The target is the lysozyme inhibitor LprI-like N-terminal domain-containing protein from Pseudomonadota.

Target sequence: MLLLLSGIAPAASFSCSSASSPDEKAICADRELSEKDVRMATTYDMLRKVVLMGGRGALQDEQTAWLQKRRECGKNTVCLSHLYDDRINTLDSQYQHIVASLNR

Starting minibinder sequence: MSDLAQALVLQDQFLEALEKGDAKKMAEIIEKAIELSKKVEDPLDLSIIQQMIQWLKKELAEWLKNN

Here is the predicted structure of the unmutated complex.
Amino acid sequence: MLLLLSGIAPAASFSCSSASSPDEKAICADRELSEKDVRMATTYDMLRKVVLMGGRGALQDEQTAWLQKRRECGKNTVCLSHLYDDRINTLDSQYQHIVASLNR
Amino acid sequence: MSDLAQALVLQDQFLEALEKGDAKKMAEIIEKAIELSKKVEDPLDLSIIQQMIQWLKKELAEWLKNN
Repeated sequence: MLLLLSGIAPAASFSCSSASSPDEKAICADRELSEKDVRMATTYDMLRKVVLMGGRGALQDEQTAWLQKRRECGKNTVCLSHLYDDRINTLDSQYQHIVASLNR
Repeated sequence: MSDLAQALVLQDQFLEALEKGDAKKMAEIIEKAIELSKKVEDPLDLSIIQQMIQWLKKELAEWLKNN
């Protein structure tokens, strides 16, 4: 994922110098949200590496839908924080399940 | 062997058949994956295996269109 290589800026997975929407600007202005964004993106990338074929496309579709929900939070940091926590938990749970199943 | 581990084996066999252009083998592997999915009880595992099956079907269809 290209966005981590932009990481001289604030610690989000996307370029904060290019942040254009209210949700992106709010994330970049809030260190806790930026850290959650990096954690979410990292967990997403890990999960992409362990899914079976077809899973990357399904995961990408889910991520696209989730990003639209994030946009709907706007600059509401409580909404954003809750949305990130839910997404991180979902991604991590799926990752742990798959890894455990493949190692049995 | 877990259901996901069995699915991974089928996926690897499919990718080998795809590399060799063996469409008959690709179709056989898809049928085996469908049979596996009928036995899967865990809903998350079933969803993962069904996503794989759809990908395998799409890949074979694309191969046939181009070959």

All structures and outcomes described here are model predictions, and none comes from an experiment.

The first design makes the swap W55M in the starting sequence, which serves as the template until a variant outranks it. Binder Trp55, on helix 3, packs against target Met53 and Gly54. As a result of W55M, much of the predicted affinity is lost. The variant has no reliable placement on the target. A flexible methionine probably cannot replace the broad, flat indole ring against the backbone around a glycine.

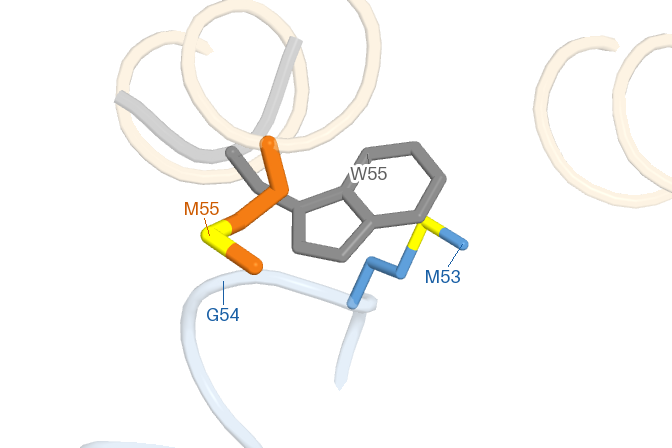
Close-up of W55M, with the old side chain in gray, the new one in orange, and target Met53 and Gly54 in blue. These views use one predicted model apiece and draw its polar contacts as dashes; the text follows the consensus of the predictions, so the two can differ.

Q51L changes binder Gln51, a helix 3 residue that only grazes target Met53, Gly54, Gly55 and Ala58. The predicted affinity conferred by Q51L trails that of the template by a wide margin. The bound arrangement becomes uncertain, and the glutamine's faint contacts do not explain so large a drop.

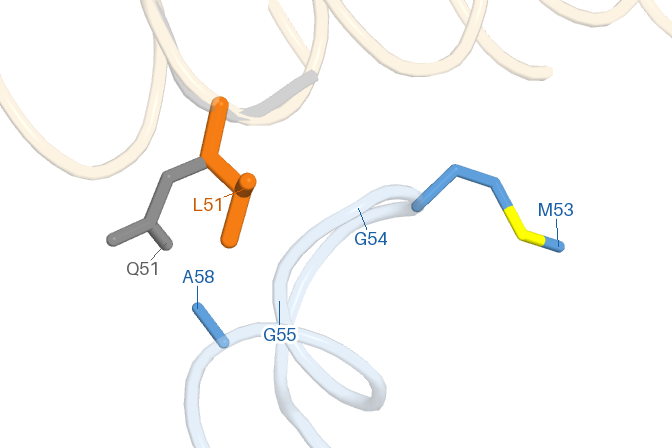
Q51L overlaid on the template's pose, with target Met53, Gly54, Gly55 and Ala58.

L44N puts a polar amide in place of binder Leu44, which rests against target His97 from helix 3. Computed affinity following L44N turns out far lower. No dependable complex emerges. Asparagine is close to leucine in size, so the likely cost is the loss of a nonpolar surface against the histidine ring.

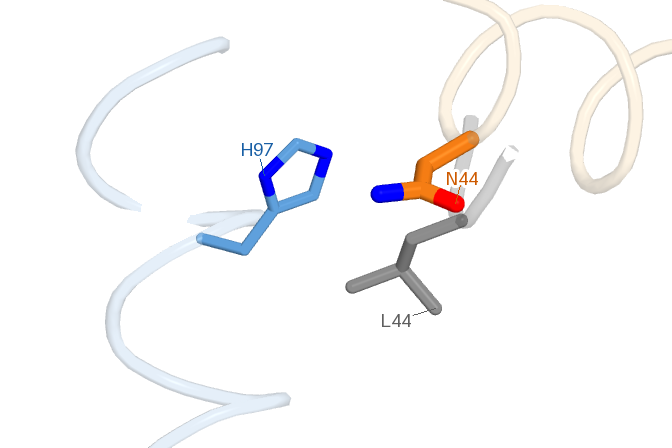
The L44N swap beside target His97.

On helix 1, A5I enlarges binder Ala5, which lies just within reach of target Leu102. Here the swap lowers predicted binding. The isoleucine's contacts cannot be assigned with confidence, but a bulky, β-branched residue may fit this edge of the interface, or the helix itself, less well than alanine.

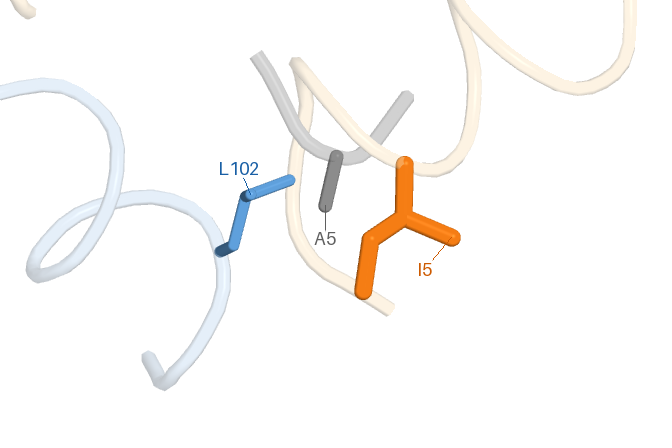
The A5I swap beside target Leu102.

M52D places a negative charge on helix 3, where binder Met52 packs against target Leu52 and shares a backbone-to-backbone hydrogen bond with target Met53. Following M52D, the target is expected to be bound less well than by the template. The variant settles into no clear binding mode. A carboxylate is costly to strip of water, and it is plausibly a poor neighbor for a leucine side chain and backbone carbonyls.

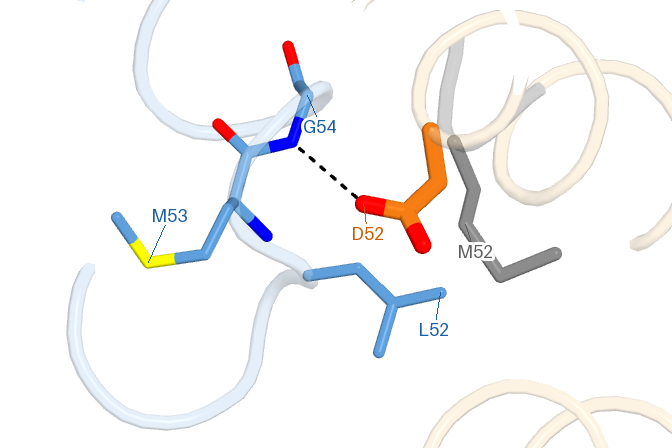
M52D shown with target Leu52, Met53 and Gly54.

A7L adds hydrophobic bulk at binder Ala7, on helix 1, which makes only glancing contact with target Leu52. The predicted verdict on this swap is that it strongly destabilizes binding. With no trustworthy pose, the reason is a guess: the space beside target Leu52 may admit a methyl group but not a leucine.

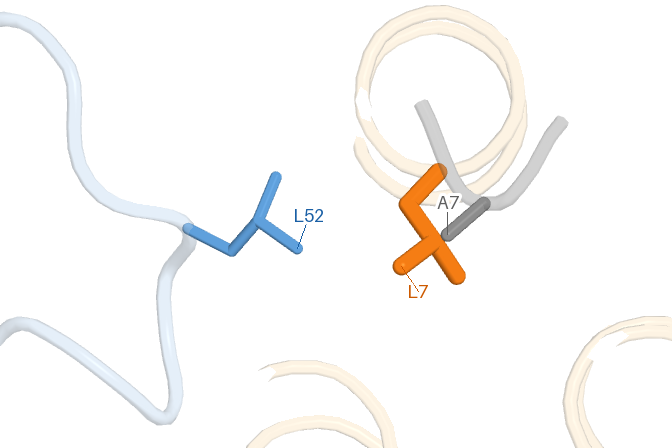
Close-up of A7L and target Leu52.

D45A removes the carboxylate of binder Asp45, the helix 3 residue that hydrogen-bonds to target His97. As a result, a large part of the modelled affinity is lost. The variant cannot be placed with any certainty. Alanine is comfortable in helices, so the missing polar interaction is a likelier cause than damage to the fold.

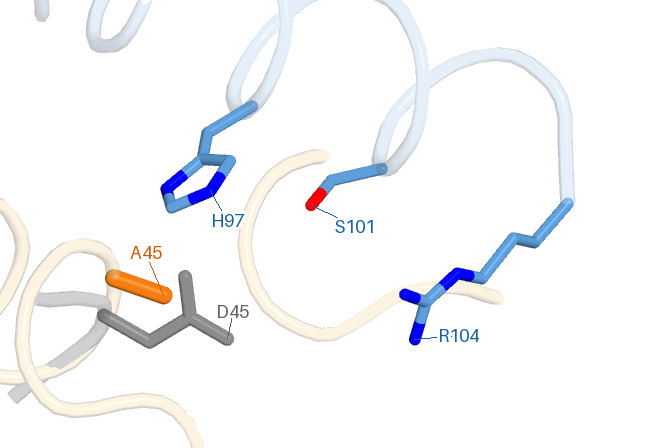
D45A shown with target His97, Ser101 and Arg104.

W55Y puts a different aromatic ring where binder Trp55 lies against target Met53 and Gly54. The computed affinity conferred by W55Y trails that of the template, and the geometry of the complex is unresolved. The penalty is milder than with methionine, which suggests that a flat ring supplies part of what this patch needs and the larger indole supplies more.

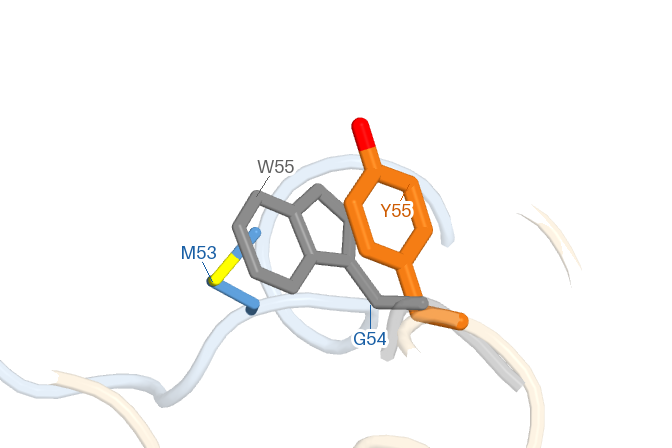
The W55Y swap beside target Met53 and Gly54.

I48V trims one carbon from binder Ile48, on helix 3, which packs against target Leu52 and Ile98. Predicted affinity following I48V turns out far lower. There is no credible bound structure from which to read the valine's contacts, and the size of the loss from so conservative a swap is unexplained.

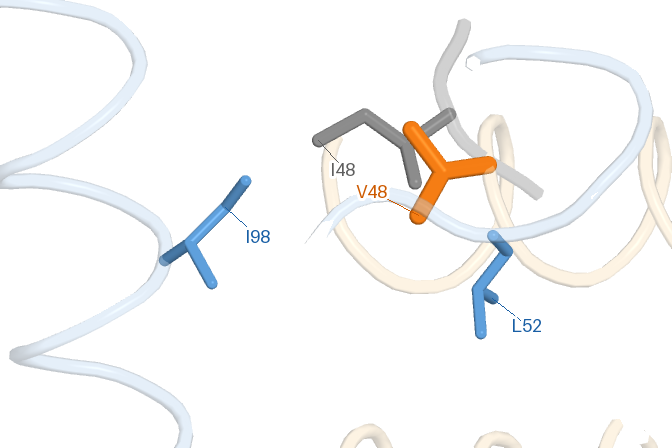
Close-up of I48V with target Leu52 and Ile98.

I48S replaces the same isoleucine, in contact with target Leu52 and Ile98, with a small polar residue. Here the swap raises predicted binding greatly, and this design becomes the template. Ser48 itself only brushes target Leu52, and the new contacts appear elsewhere. Binder Leu4 on helix 1 now packs against target Leu52 and Leu102, and binder Asp42, in a loop, hydrogen-bonds to target His97. One reading is that removing a β-branched side chain, a shape that valine retains, lets the binder settle differently while Leu4 covers the hydrophobic patch.

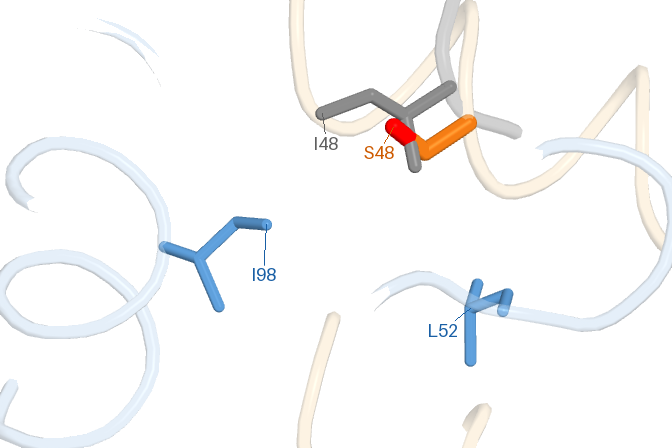
Close-up of I48S with target Leu52 and Ile98.

With Ser48 in place, M52N substitutes a neutral amide for binder Met52, which contacts target Leu52 and bonds through its backbone to that of target Met53. Following M52N, the target is expected to be bound better than by the template, so the swap is carried forward alongside I48S. Asn52 still packs against target Leu52 and hydrogen-bonds to the backbone of target Met53 and Gly54. Binder Leu8 also picks up a contact with target Leu102. Aspartate has nearly the same shape but fared worse on the earlier template, so the benefit probably comes from an uncharged group that can donate hydrogen bonds.

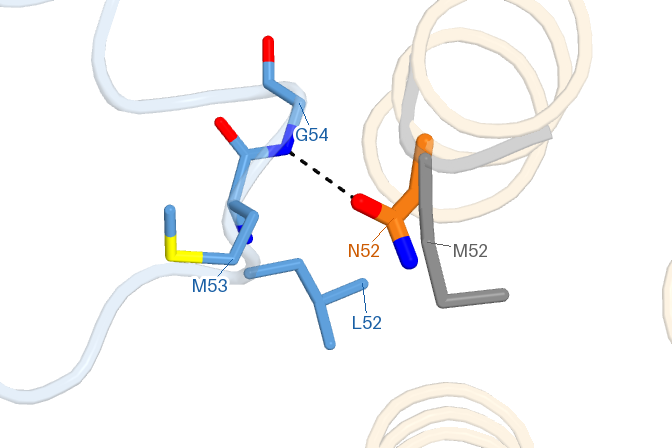
M52N shown with target Leu52, Met53 and Gly54.

D45Y puts an aromatic ring at binder Asp45, which in this template hydrogen-bonds to target His97 and Ser101 and forms a salt bridge with target Arg104. The computed verdict is that D45Y strongly destabilizes binding. No convincing pose is found. Tyrosine lacks the charge to pair with arginine and is probably too long to reproduce the aspartate's hydrogen bonds.

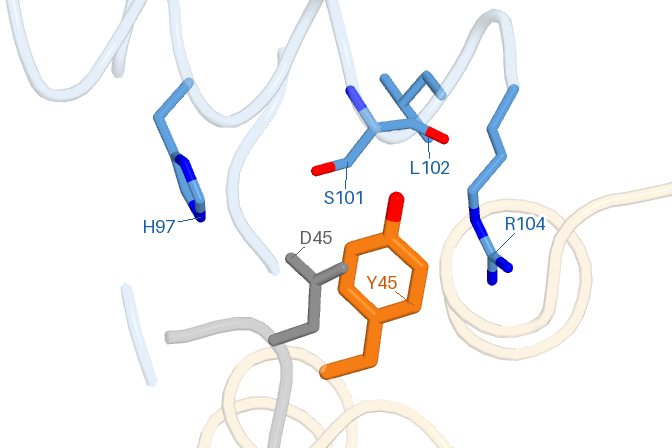
The D45Y swap among target His97, Ser101, Leu102 and Arg104.

Q11I alters binder Gln11, on helix 1, which lies against target Leu52 and Met53 and hydrogen-bonds to the backbone of that methionine. As a result of Q11I, predicted affinity falls steeply. Where the variant would sit is unclear. Isoleucine offers a nonpolar surface but no side-chain hydrogen bond, which suggests that the glutamine's reach to the target backbone matters even among hydrophobic neighbors.

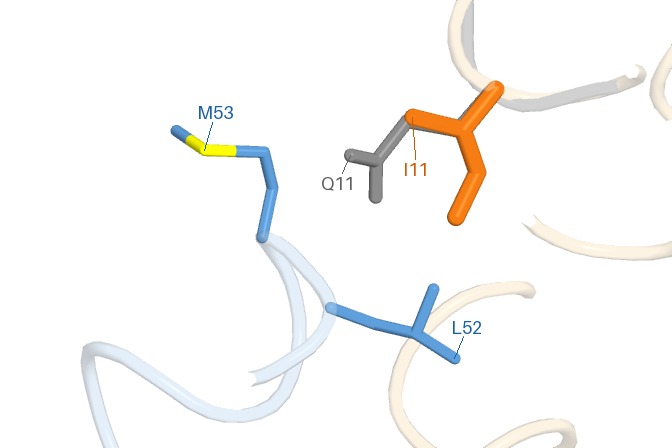
Q11I overlaid on the template's pose, with target Leu52 and Met53.

V9A shortens binder Val9, a helix 1 residue with no persistent contact with the target. The predicted affinity conferred by V9A roughly equals that of the template, which keeps its valine. Ala9 likewise stays clear of the target. The contact between binder Leu8 and target Leu102 disappears, apparently at little cost.

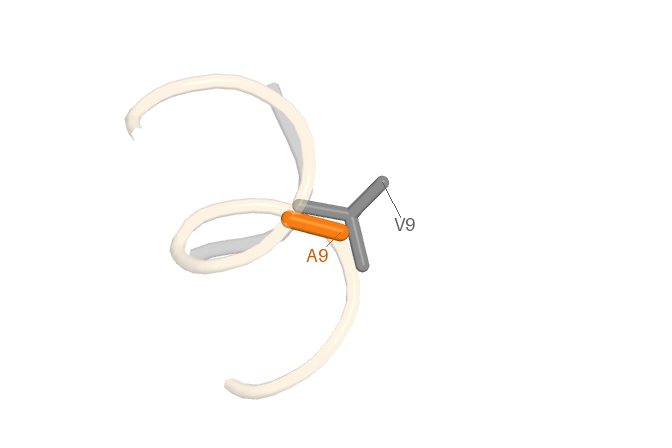
Close-up of V9A, with no target residue near enough to be drawn.

W55N exchanges binder Trp55, the ring covering target Met53 and Gly54, for a short amide. Modelled affinity following W55N turns out far lower, and the complex is poorly defined. Taken with the methionine and tyrosine variants, this points to a need for a large aromatic surface at this position.

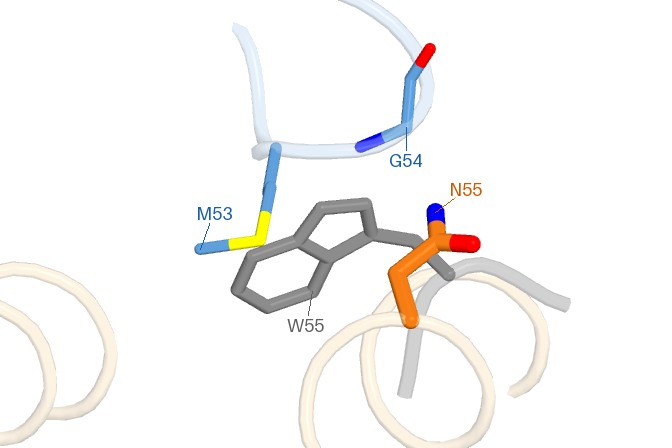
W55N shown with target Met53 and Gly54.

Q51L is now made on the template carrying Ser48 and Asn52, where binder Gln51 packs against target Gly54. Here the swap keeps predicted binding about steady, and it is not adopted. Leu51 makes only light contact with target Gly54 and Ala58. The same swap is very costly in the starting sequence, so its effect evidently depends on the surrounding residues, though the contacts do not show why.

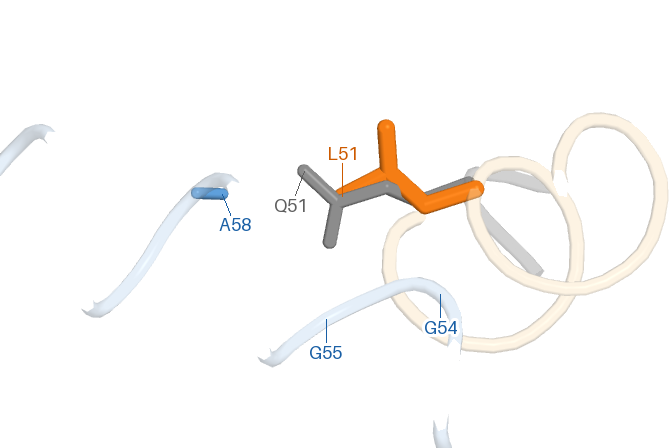
The Q51L swap beside target Gly54, Gly55 and Ala58.

D45T offers a small, neutral polar side chain in place of binder Asp45, the partner of target His97, Ser101 and Arg104. Following D45T, the target is expected to be bound far less well than by the template. Thr45 merely skims target His97 and Ser101, with neither the hydrogen bonds nor the salt bridge. Since alanine and tyrosine also do badly, the carboxylate itself is probably what suits this site.

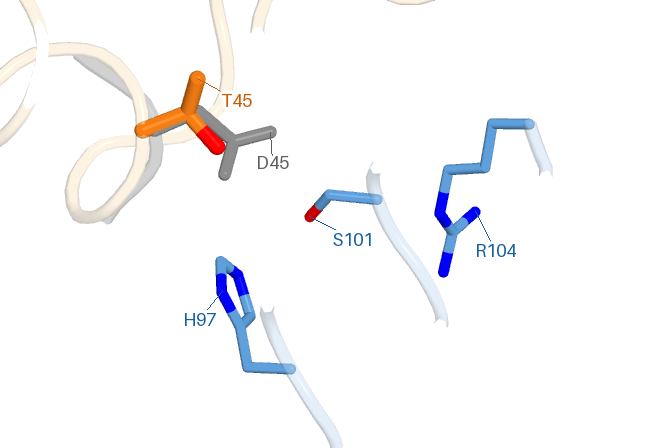
Close-up of D45T with target His97, Ser101 and Arg104.

L8H introduces an imidazole ring on helix 1, where binder Leu8 packs against target Leu52 and Leu102. The predicted verdict is that L8H stabilizes binding, and the design becomes the template. His8 keeps the contact with target Leu52, gives up the one with Leu102, and hydrogen-bonds to the backbone of target Val50. Histidine likely helps because it can both pack and bond, while the V9A design suggests that the contact it surrenders is worth little.

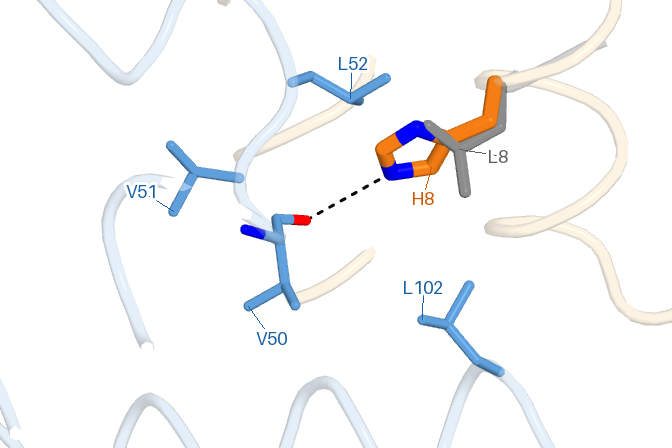
L8H shown with target Val50, Val51, Leu52 and Leu102.

The best design overall carries L8H, I48S and M52N. Its predicted binding is far better than that of the starting sequence, and its interface is modelled with confidence.

Best design sequence: MSDLAQAHVLQDQFLEALEKGDAKKMAEIIEKAIELSKKVEDPLDLSSIQQNIQWLKKELAEWLKNN

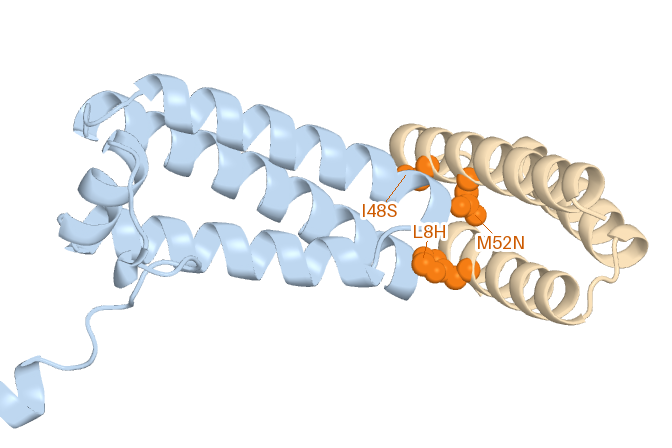
The whole final complex, with the target in pale blue, the binder in pale orange, and the side chains changed by L8H, I48S and M52N as orange spheres.

The predictions favor a binder that engages two neighboring parts of this target. Along the target stretch from Val50 to Gly54, they favor side chains that pack around Leu52 while hydrogen-bonding to the backbone, as binder His8, Gln11 and Asn52 do. Binder position 55 needs a broad aromatic ring over target Met53 and Gly54, and tryptophan is the best of the residues tried.

Along the target stretch from His97 to Arg104, the favored pattern combines nonpolar packing with negative charge. Binder Leu44 rests on target His97, and binder Asp45 links target His97, Ser101 and Arg104. Binder Asp42 also pairs with His97 and Arg104, binder Ser2 bonds to the backbone of Ser101, and binder Leu4 spans target Leu52, Ile98, Ser101 and Leu102, although no swap tests these last three binder positions.

Small residues are favored at binder positions 5, 7 and 48, with alanine at the first two and serine preferred to isoleucine or valine at the third. The changes to avoid are added bulk at those sites, an aspartate at 52, loss of the carboxylate at 45 or the amide at 11, a polar amide at 44, and a smaller side chain at 55. Position 9 tolerates alanine, while position 51 tolerates leucine only in the template that already has Ser48 and Asn52.